Nanobody variants against a G39P N-terminal domain-containing protein

The target was the replicative helicase inhibitor G39P N-terminal domain-containing protein from Pseudomonadota.

Target sequence: MSQYRNELLRNAERITRLHQRINETFPFRGENNEKLKEWEEACRTFHQEYDKLAFPGGLEGAYERILDGDTDAMEAAICFLECRPYFFRSGYMFKDILRIANRAPLTPDQRTRYQKVRSAFEAYKASRTATE

Starting nanobody, numbered sequentially along the chain: EVQLVESGGGLVQPGRSLTLSCAASGFTSSITIMTWYRQAPGKQRELVAFIYFVGPDYADSVKGRFTISRDNAKNSIYLQMNSLRPEDTALYYCAAMVSSSSPGSFASFYWGQGTQVTVSS

The predicted pose of the binder on its target:
């Protein structure tokens, strides 16, 4: 089994929990120094971990690695598109990766999987229009 | 309140079949990923099967034997387990990732309590 699918789901859960902690501590941050520290620590932890959790190998430089044909980055990108994990700003990442992976030197298998993602995304967009 | 409840586990002989069910209730947002995990005593939890954006996928150890499916009318997902083996013995539980319909919203994760599957001669 591809390690990236499990990693993507696990990391999306972690990001979501970190973001929830910010939301949980925010209303109480003005009560006393301990509540303020709790909120500040939640924010710090989220910002410190987000980059490494948002994409396998880290989000910084990820799009360049994909375009340059990095084997691990290309497979992680295709897995990201196939899973479409939901977490803070993941929708922007999905659209960016969809555009960038089209230009990457994908293997024939990865190209086939990419086209399946494109078809699913067109169906998804049509489904939203039909329910609106 | 969101709830996931598994059922369908039991004791079966090798080579037989079971169908697990996961009933979902209380969800107000779309479920985007549905997953079956399993955990055997003394082992790490492992991903077994999931339905994600482009359809179902499976762990290599169960591919060809297990089938995940979704019935939106019954608000349920299923795991059909065929040709069961002793190494399939584990606590099986489902998980769901949910997103808000609003832009910029974050996803939430929910877990069931699990249903035991024991494959033994």
């Amino acid at each position: 089994m591809s390690q990236y699918r499990n990693e993507l789901l696990r990391n999306a859960e972690r990001i979501t929990r970190l973001h929830q902690r910010i939301n949980e501590t925010f209303p109480f941050r003005g009560e006393n120094n301990e509540k303020l520290k709790e909120w500040e620590e939640a924010c710090r932890t989220f910002h410190q971990e987000y980059d490494k959790l948002a994409f396998p190998g880290g989000l910084e430089g990820a799009y360049e690695r994909i375009l340059d044909g990095d084997t691990d980055a290309m497979e992680a990108a295709i897995c990201f598109l196939e899973c479409r994990p939901y977490f803070f700003r993941s929708g922007y990442m999905f659209k960016d990766i969809l555009r960038i992976a089209n230009r990457a030197p994908l293997t024939p298998d990865q190209r086939t999987r990419y086209q399946k993602v494109r078809s699913a995304f067109e169906a998804y967009k049509a489904s939203r229009t039909a329910t609106e | 309140e969101v709830q996931l409840v598994e059922s369908g586990g039991g004791l079966v002989q090798p080579g037989r079949s079971l169908t697990l069910s996961c009933a979902a209730s209380g969800f107000t947002s779309s479920i985007t990923i549905m997953t079956w995990y399993r955990q055997a005593p003394g082992k790490q939890r492992e991903l077994v099967a999931f339905i994600y954006f482009v359809g179902p996928d499976y762990a290599d150890s169960v591919k060809g034997r297990f089938t995940i499916s979704r019935d939106n009318a019954k608000n349920s997902i299923y795991l059909q387990m065929n040709s069961l083996r002793p190494e399939d013995t584990a606590l099986y539980y489902c998980a769901a990732m949910v997103s808000s319909s609003s832009p910029g919203s974050f996803a939430s994760f929910y877990w069931g309590q699990g249903t035991q599957v024991t494959v033994s001669s």

All structures and binding outcomes here were computed predictions, and none was measured in an experiment.

The first variant made the edit F109N in CDR3 of the starting design, the initial baseline. F109 had packed against A12, E13 and T16 on a target helix. The variant's predicted affinity decreased sharply, and the edit was dropped. The nanobody could no longer be placed reliably on the target. A small polar amide was probably a poor replacement for a nonpolar side chain covering this helix face.

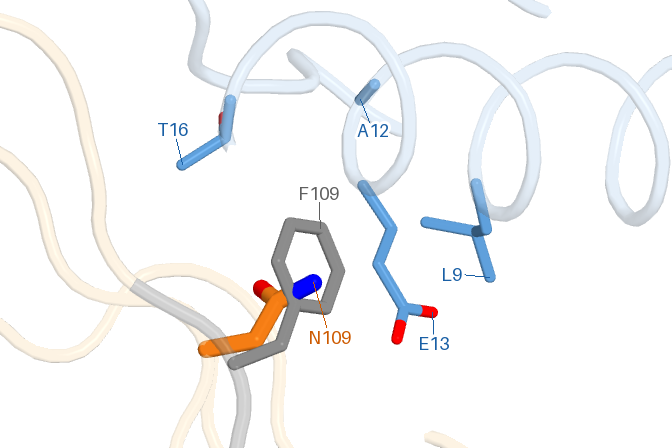
F109N beside target L9, A12, E13 and T16, with the old side chain in gray, the new one in orange and target residues in blue. The close-ups each come from a single predicted structure, whose polar contacts are dashed; the discussion ignores those that don't recur across predictions.

F106T replaced another CDR3 ring, which had rested on target Q20. Its effect on predicted binding was neutral, and the baseline stayed as it was. T106 lay against target H19 instead, suggesting that the contact between the ring and Q20 contributed little or was easily replaced.

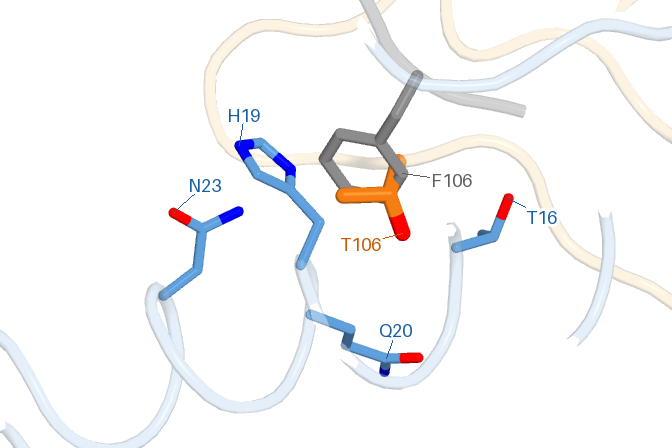
F106T with target T16, H19, Q20 and N23.

D57N changed a CDR2 residue that had formed a salt bridge with target R5. In the prediction, this variant looked like a large step backward, and it was set aside. No dependable bound arrangement emerged. Asparagine is about the size of aspartate but has no charge, so the attraction to the arginine was probably what mattered.

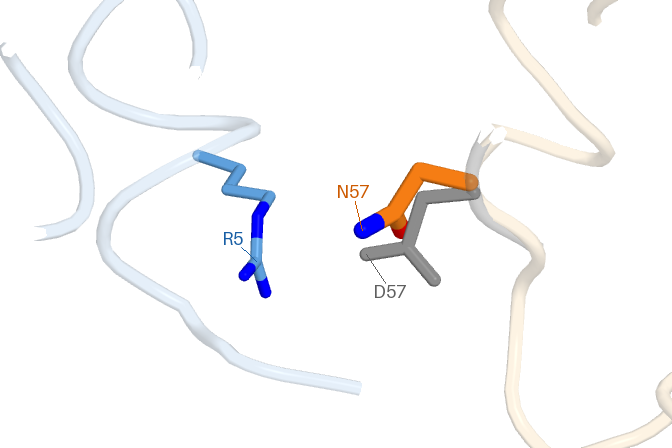
D57N, laid onto the baseline's pose, with target R5.

F106L put an aliphatic side chain in place of the ring that touched target Q20. Predicted affinity stayed about level with the baseline, which was retained. Like threonine, leucine settled against target H19. That such different side chains fared alike pointed to a tolerant position.

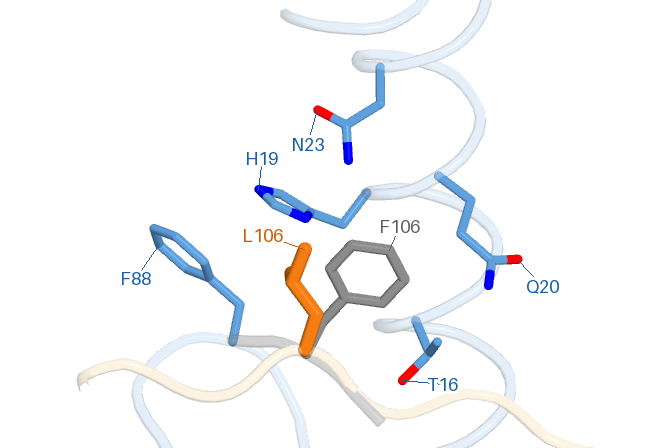
F106L with target T16, H19, Q20, N23 and F88.

F50I, M97V and A107L were made together. In CDR2, F50 had packed against target R5, while in CDR3, M97 had touched target P85 and Y86, and A107 had also touched Y86. The variant's computed affinity decreased greatly, and none of the edits was kept. Its position on the target was too uncertain to read contacts from. Lost packing at binder positions 50 or 97, or crowding at 107, could have contributed, but the effects could not be separated.

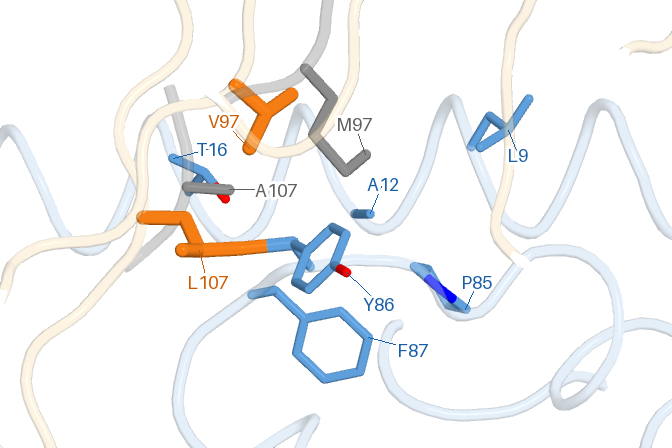
A107L and M97V with target L9, A12, T16, P85, Y86 and F87.

Another variant combined V54G and P56T in CDR2 with M97L. V54 had packed against target E82 and K116 and hydrogen-bonded to both through its backbone. P56 had no consistent target contact, and M97 lay on target P85 and Y86. The predicted effect on binding was strongly unfavorable, so the baseline was unchanged. No reliable complex was obtained. Glycine may have removed useful packing and loosened the backbone paired with target E82, although that edit was not tested alone.

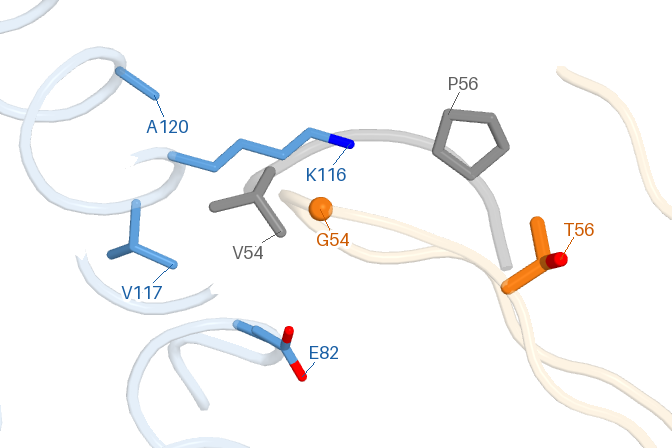
V54G and P56T with target E82, K116, V117 and A120.

T32G removed a CDR1 side chain that had leaned on target Y86. This variant looked like a large improvement in predicted binding and became the baseline. G32 only grazed Y86, but binder S30 now hydrogen-bonded to that tyrosine, I33 reached target P85, and D57 touched target M1. Binder V54 lost its packing on target E82, and W111 lost its hydrogen bond to target E13. The extra room or backbone freedom of glycine probably let CDR1 fit better around the target loop.

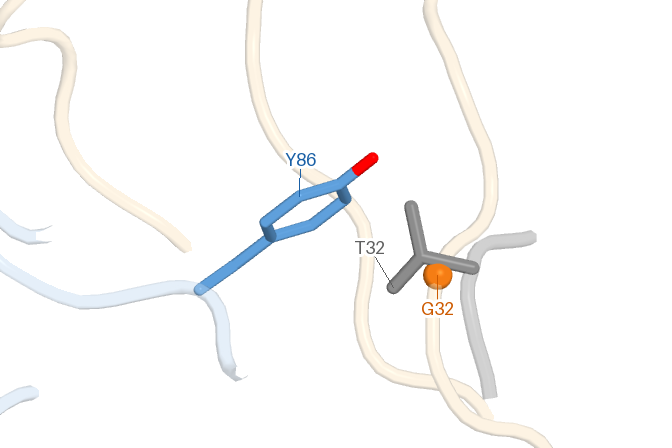
T32G with target Y86.

F109L changed the ring that, in this baseline, covered target L9, A12, E13 and T16. Predicted affinity rose substantially, and the edit was carried forward. L109 itself packed only against E13. Elsewhere, binder F50 gained contact with target L9, F53 formed a backbone hydrogen bond with target C83, and V54 returned to target E82. Packing was lost between V54 and target K116 and between M97 and target P85. Leucine may have let the whole nanobody seat better while preserving the nonpolar character that asparagine lacked.

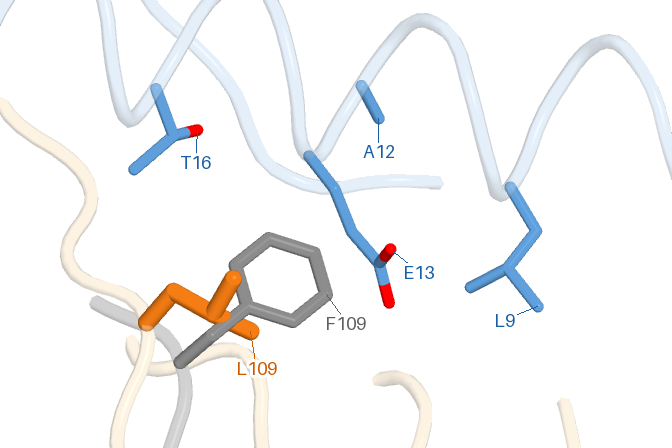
F109L with target L9, A12, E13 and T16.

F106T was then tried on the updated baseline, where F106 rested on target H19. The variant's predicted affinity was maintained, and the baseline kept F106. T106 scarcely reached H19, again suggesting that close packing at this position mattered little.

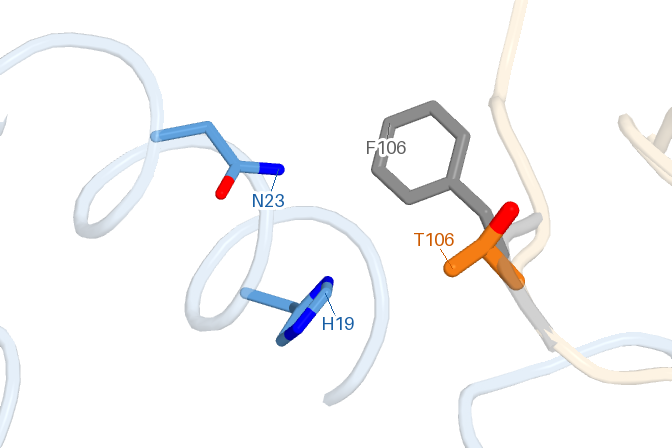
F106T with target H19 and N23.

S99D introduced a negative charge at a CDR3 position that packed against target Y86. The call on predicted binding was strongly unfavorable, and S99 stayed. D99 still touched Y86. Binder R45 gained a salt bridge with target E13, and F53 reached target V117. However, the contacts of binder L47, F50 and D57 with target M1, R5 and S2, respectively, were lost. The local contacts did not explain the result, though the cost of partly burying a carboxylate may have shifted the nanobody.

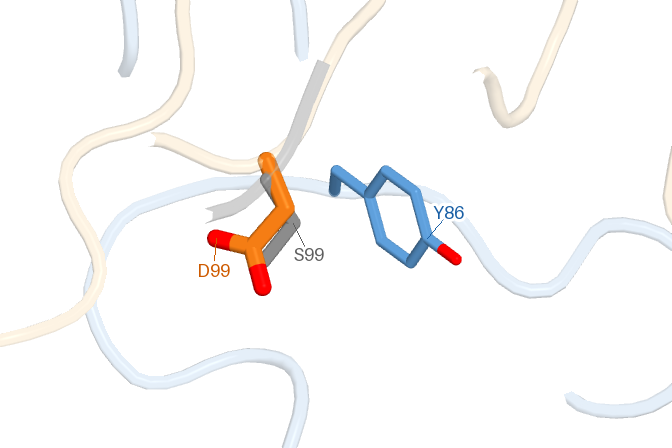
S99D with target Y86.

F50Y added a hydroxyl to the CDR2 ring that now lay against target M1, R5 and L9. As modelled, the variant looked like a major setback for binding and was not kept. Y50 hydrogen-bonded to target N6 and still touched L9, and binder M97 gained contact with target E13. But the ring left M1 and R5, binder L47 and D57 also lost M1, and D57 lost its hydrogen bond to target S2. Accommodating the hydroxyl apparently cost more than its new bond returned.

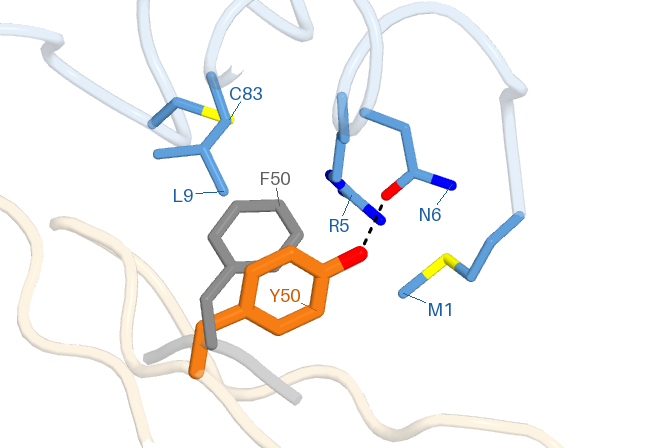
F50Y with target M1, R5, N6, L9 and C83.

A59F, S99V and L109H came as a set. A59 in CDR2 had only brushed target M1, S99 had packed against target Y86, and L109 against target E13. Expected affinity fell far below that of the baseline, and the set was discarded. The prediction gave no trustworthy placement. A polar histidine at 109 may have had the same drawback as asparagine, but either of the other edits could also have been responsible.

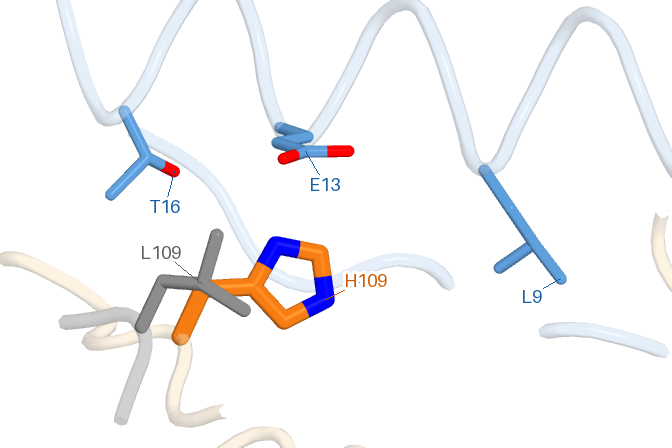
L109H with target L9, E13 and T16.

F50R put a long, positively charged side chain where phenylalanine had touched target M1, R5 and L9. The variant's modelled affinity decreased, and the baseline stood. R50 held on to L9 alone. In the binder framework, Y37 lost a hydrogen bond to target E13, and L47 lost target M1 and L9, although Y52 gained target L9 and V54 gained target K116. A positive charge probably suited neither the nonpolar patch nor the nearby target R5.

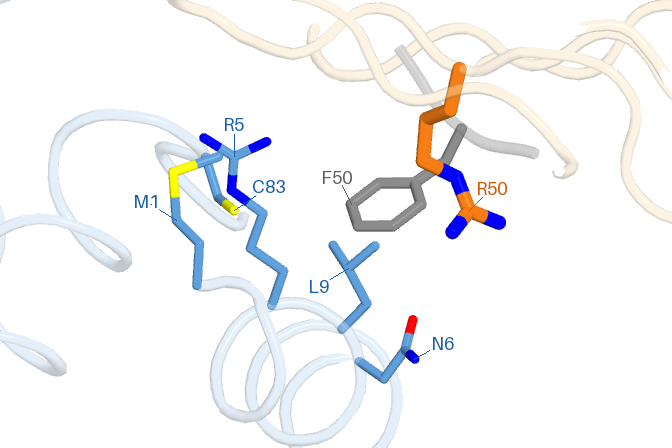
F50R with target M1, R5, N6, L9 and C83.

F50I, this time alone, exchanged the same ring on target M1, R5 and L9 for a branched aliphatic side chain. Its computed effect on binding was unfavorable, so F50 was retained. I50 touched only L9. Binder V54 gained target K116, but L47 lost target L9, and Y52 lost both its hydrogen bond to target R5 and its packing on target E82. Tyrosine, arginine and isoleucine had all given up contact with M1 and R5, suggesting that the site preferred a flat, wholly nonpolar ring.

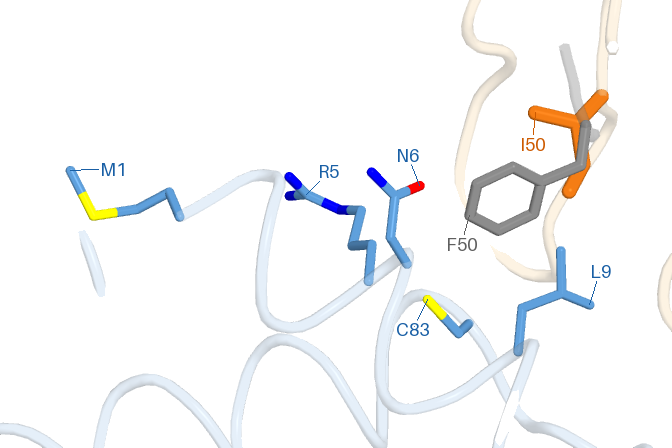
F50I with target M1, R5, N6, L9 and C83.

P56T, M97L and S105Y were combined next. P56 had no lasting target contact, M97 lay against target A12 and Y86, and S105 in CDR3 only skimmed target F88 and R89. The variant looked like an improvement in predicted binding and became the baseline. T56 still had no steady contact, while L97 packed against target A12, E13 and T16. Y105 lay on target R89 and Y92 and made a backbone hydrogen bond with R89, and its neighbor G104 gained backbone bonds with target S90 and G91. Binder F53 gained target V117 but lost its bond to C83, F50 left target M1, and V54 stopped packing on target E82.

Closer pairing of CDR3 with the target backbone was a plausible reason, but no edit could be credited alone. Since P56T and M97L were accommodated here, V54G became the likelier cause of the earlier loss, although the baselines differed.

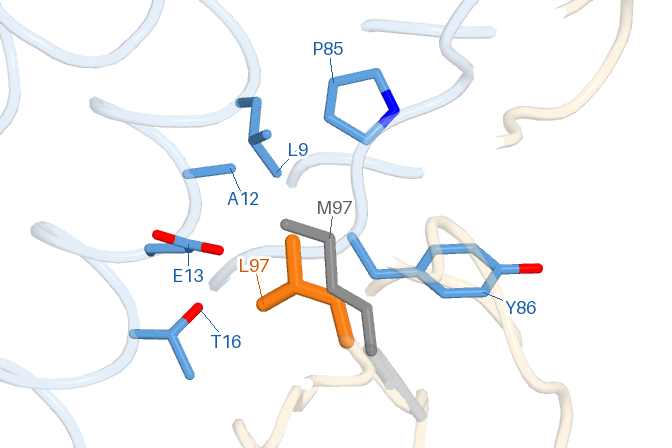
M97L with target L9, A12, E13, T16, P85 and Y86.

The best design overall carried T32G, P56T, M97L, S105Y and F109L. Its predicted binding was far better than that of the starting nanobody, and its interface was modelled with confidence.

Final sequence: EVQLVESGGGLVQPGRSLTLSCAASGFTSSIGIMTWYRQAPGKQRELVAFIYFVGTDYADSVKGRFTISRDNAKNSIYLQMNSLRPEDTALYYCAALVSSSSPGYFASLYWGQGTQVTVSS

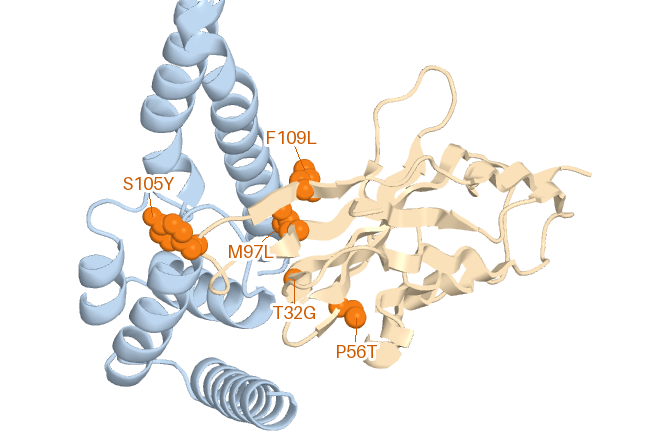
The whole final complex, with the target in pale blue, the binder in pale orange and the side chains that differ from the start as orange spheres.

Taken together, the predictions favored a binder that engaged both the target's N-terminal helix and its stretch from E82 to Y92. Along the helix, they favored a negative charge at binder position 57 facing target R5, phenylalanine at 50 over target R5 and L9, and leucine at 109 against target E13. The best design also placed binder Y37, L47, Y52 and L97 on this helix. Binder F53 and V54 paired through their backbones with target E82, with the F53 ring against target R84, V117, A120, F121 and Y124, though neither position was varied alone.

Around target Y86, the predictions favored small, uncharged binder residues: glycine at 32 and serine at 99, with S30 supplying a hydrogen bond. Binder G104 and Y105 extended the interface along target R89 to Y92, although the support for Y105, as for L97, came only from a combined variant. Binder position 106 accepted phenylalanine, leucine or threonine. The predictions argued against neutralizing binder D57, charging position 99, putting a small polar residue at 109, replacing F50 with tyrosine, arginine or isoleucine and, less certainly, trimming V54 to glycine.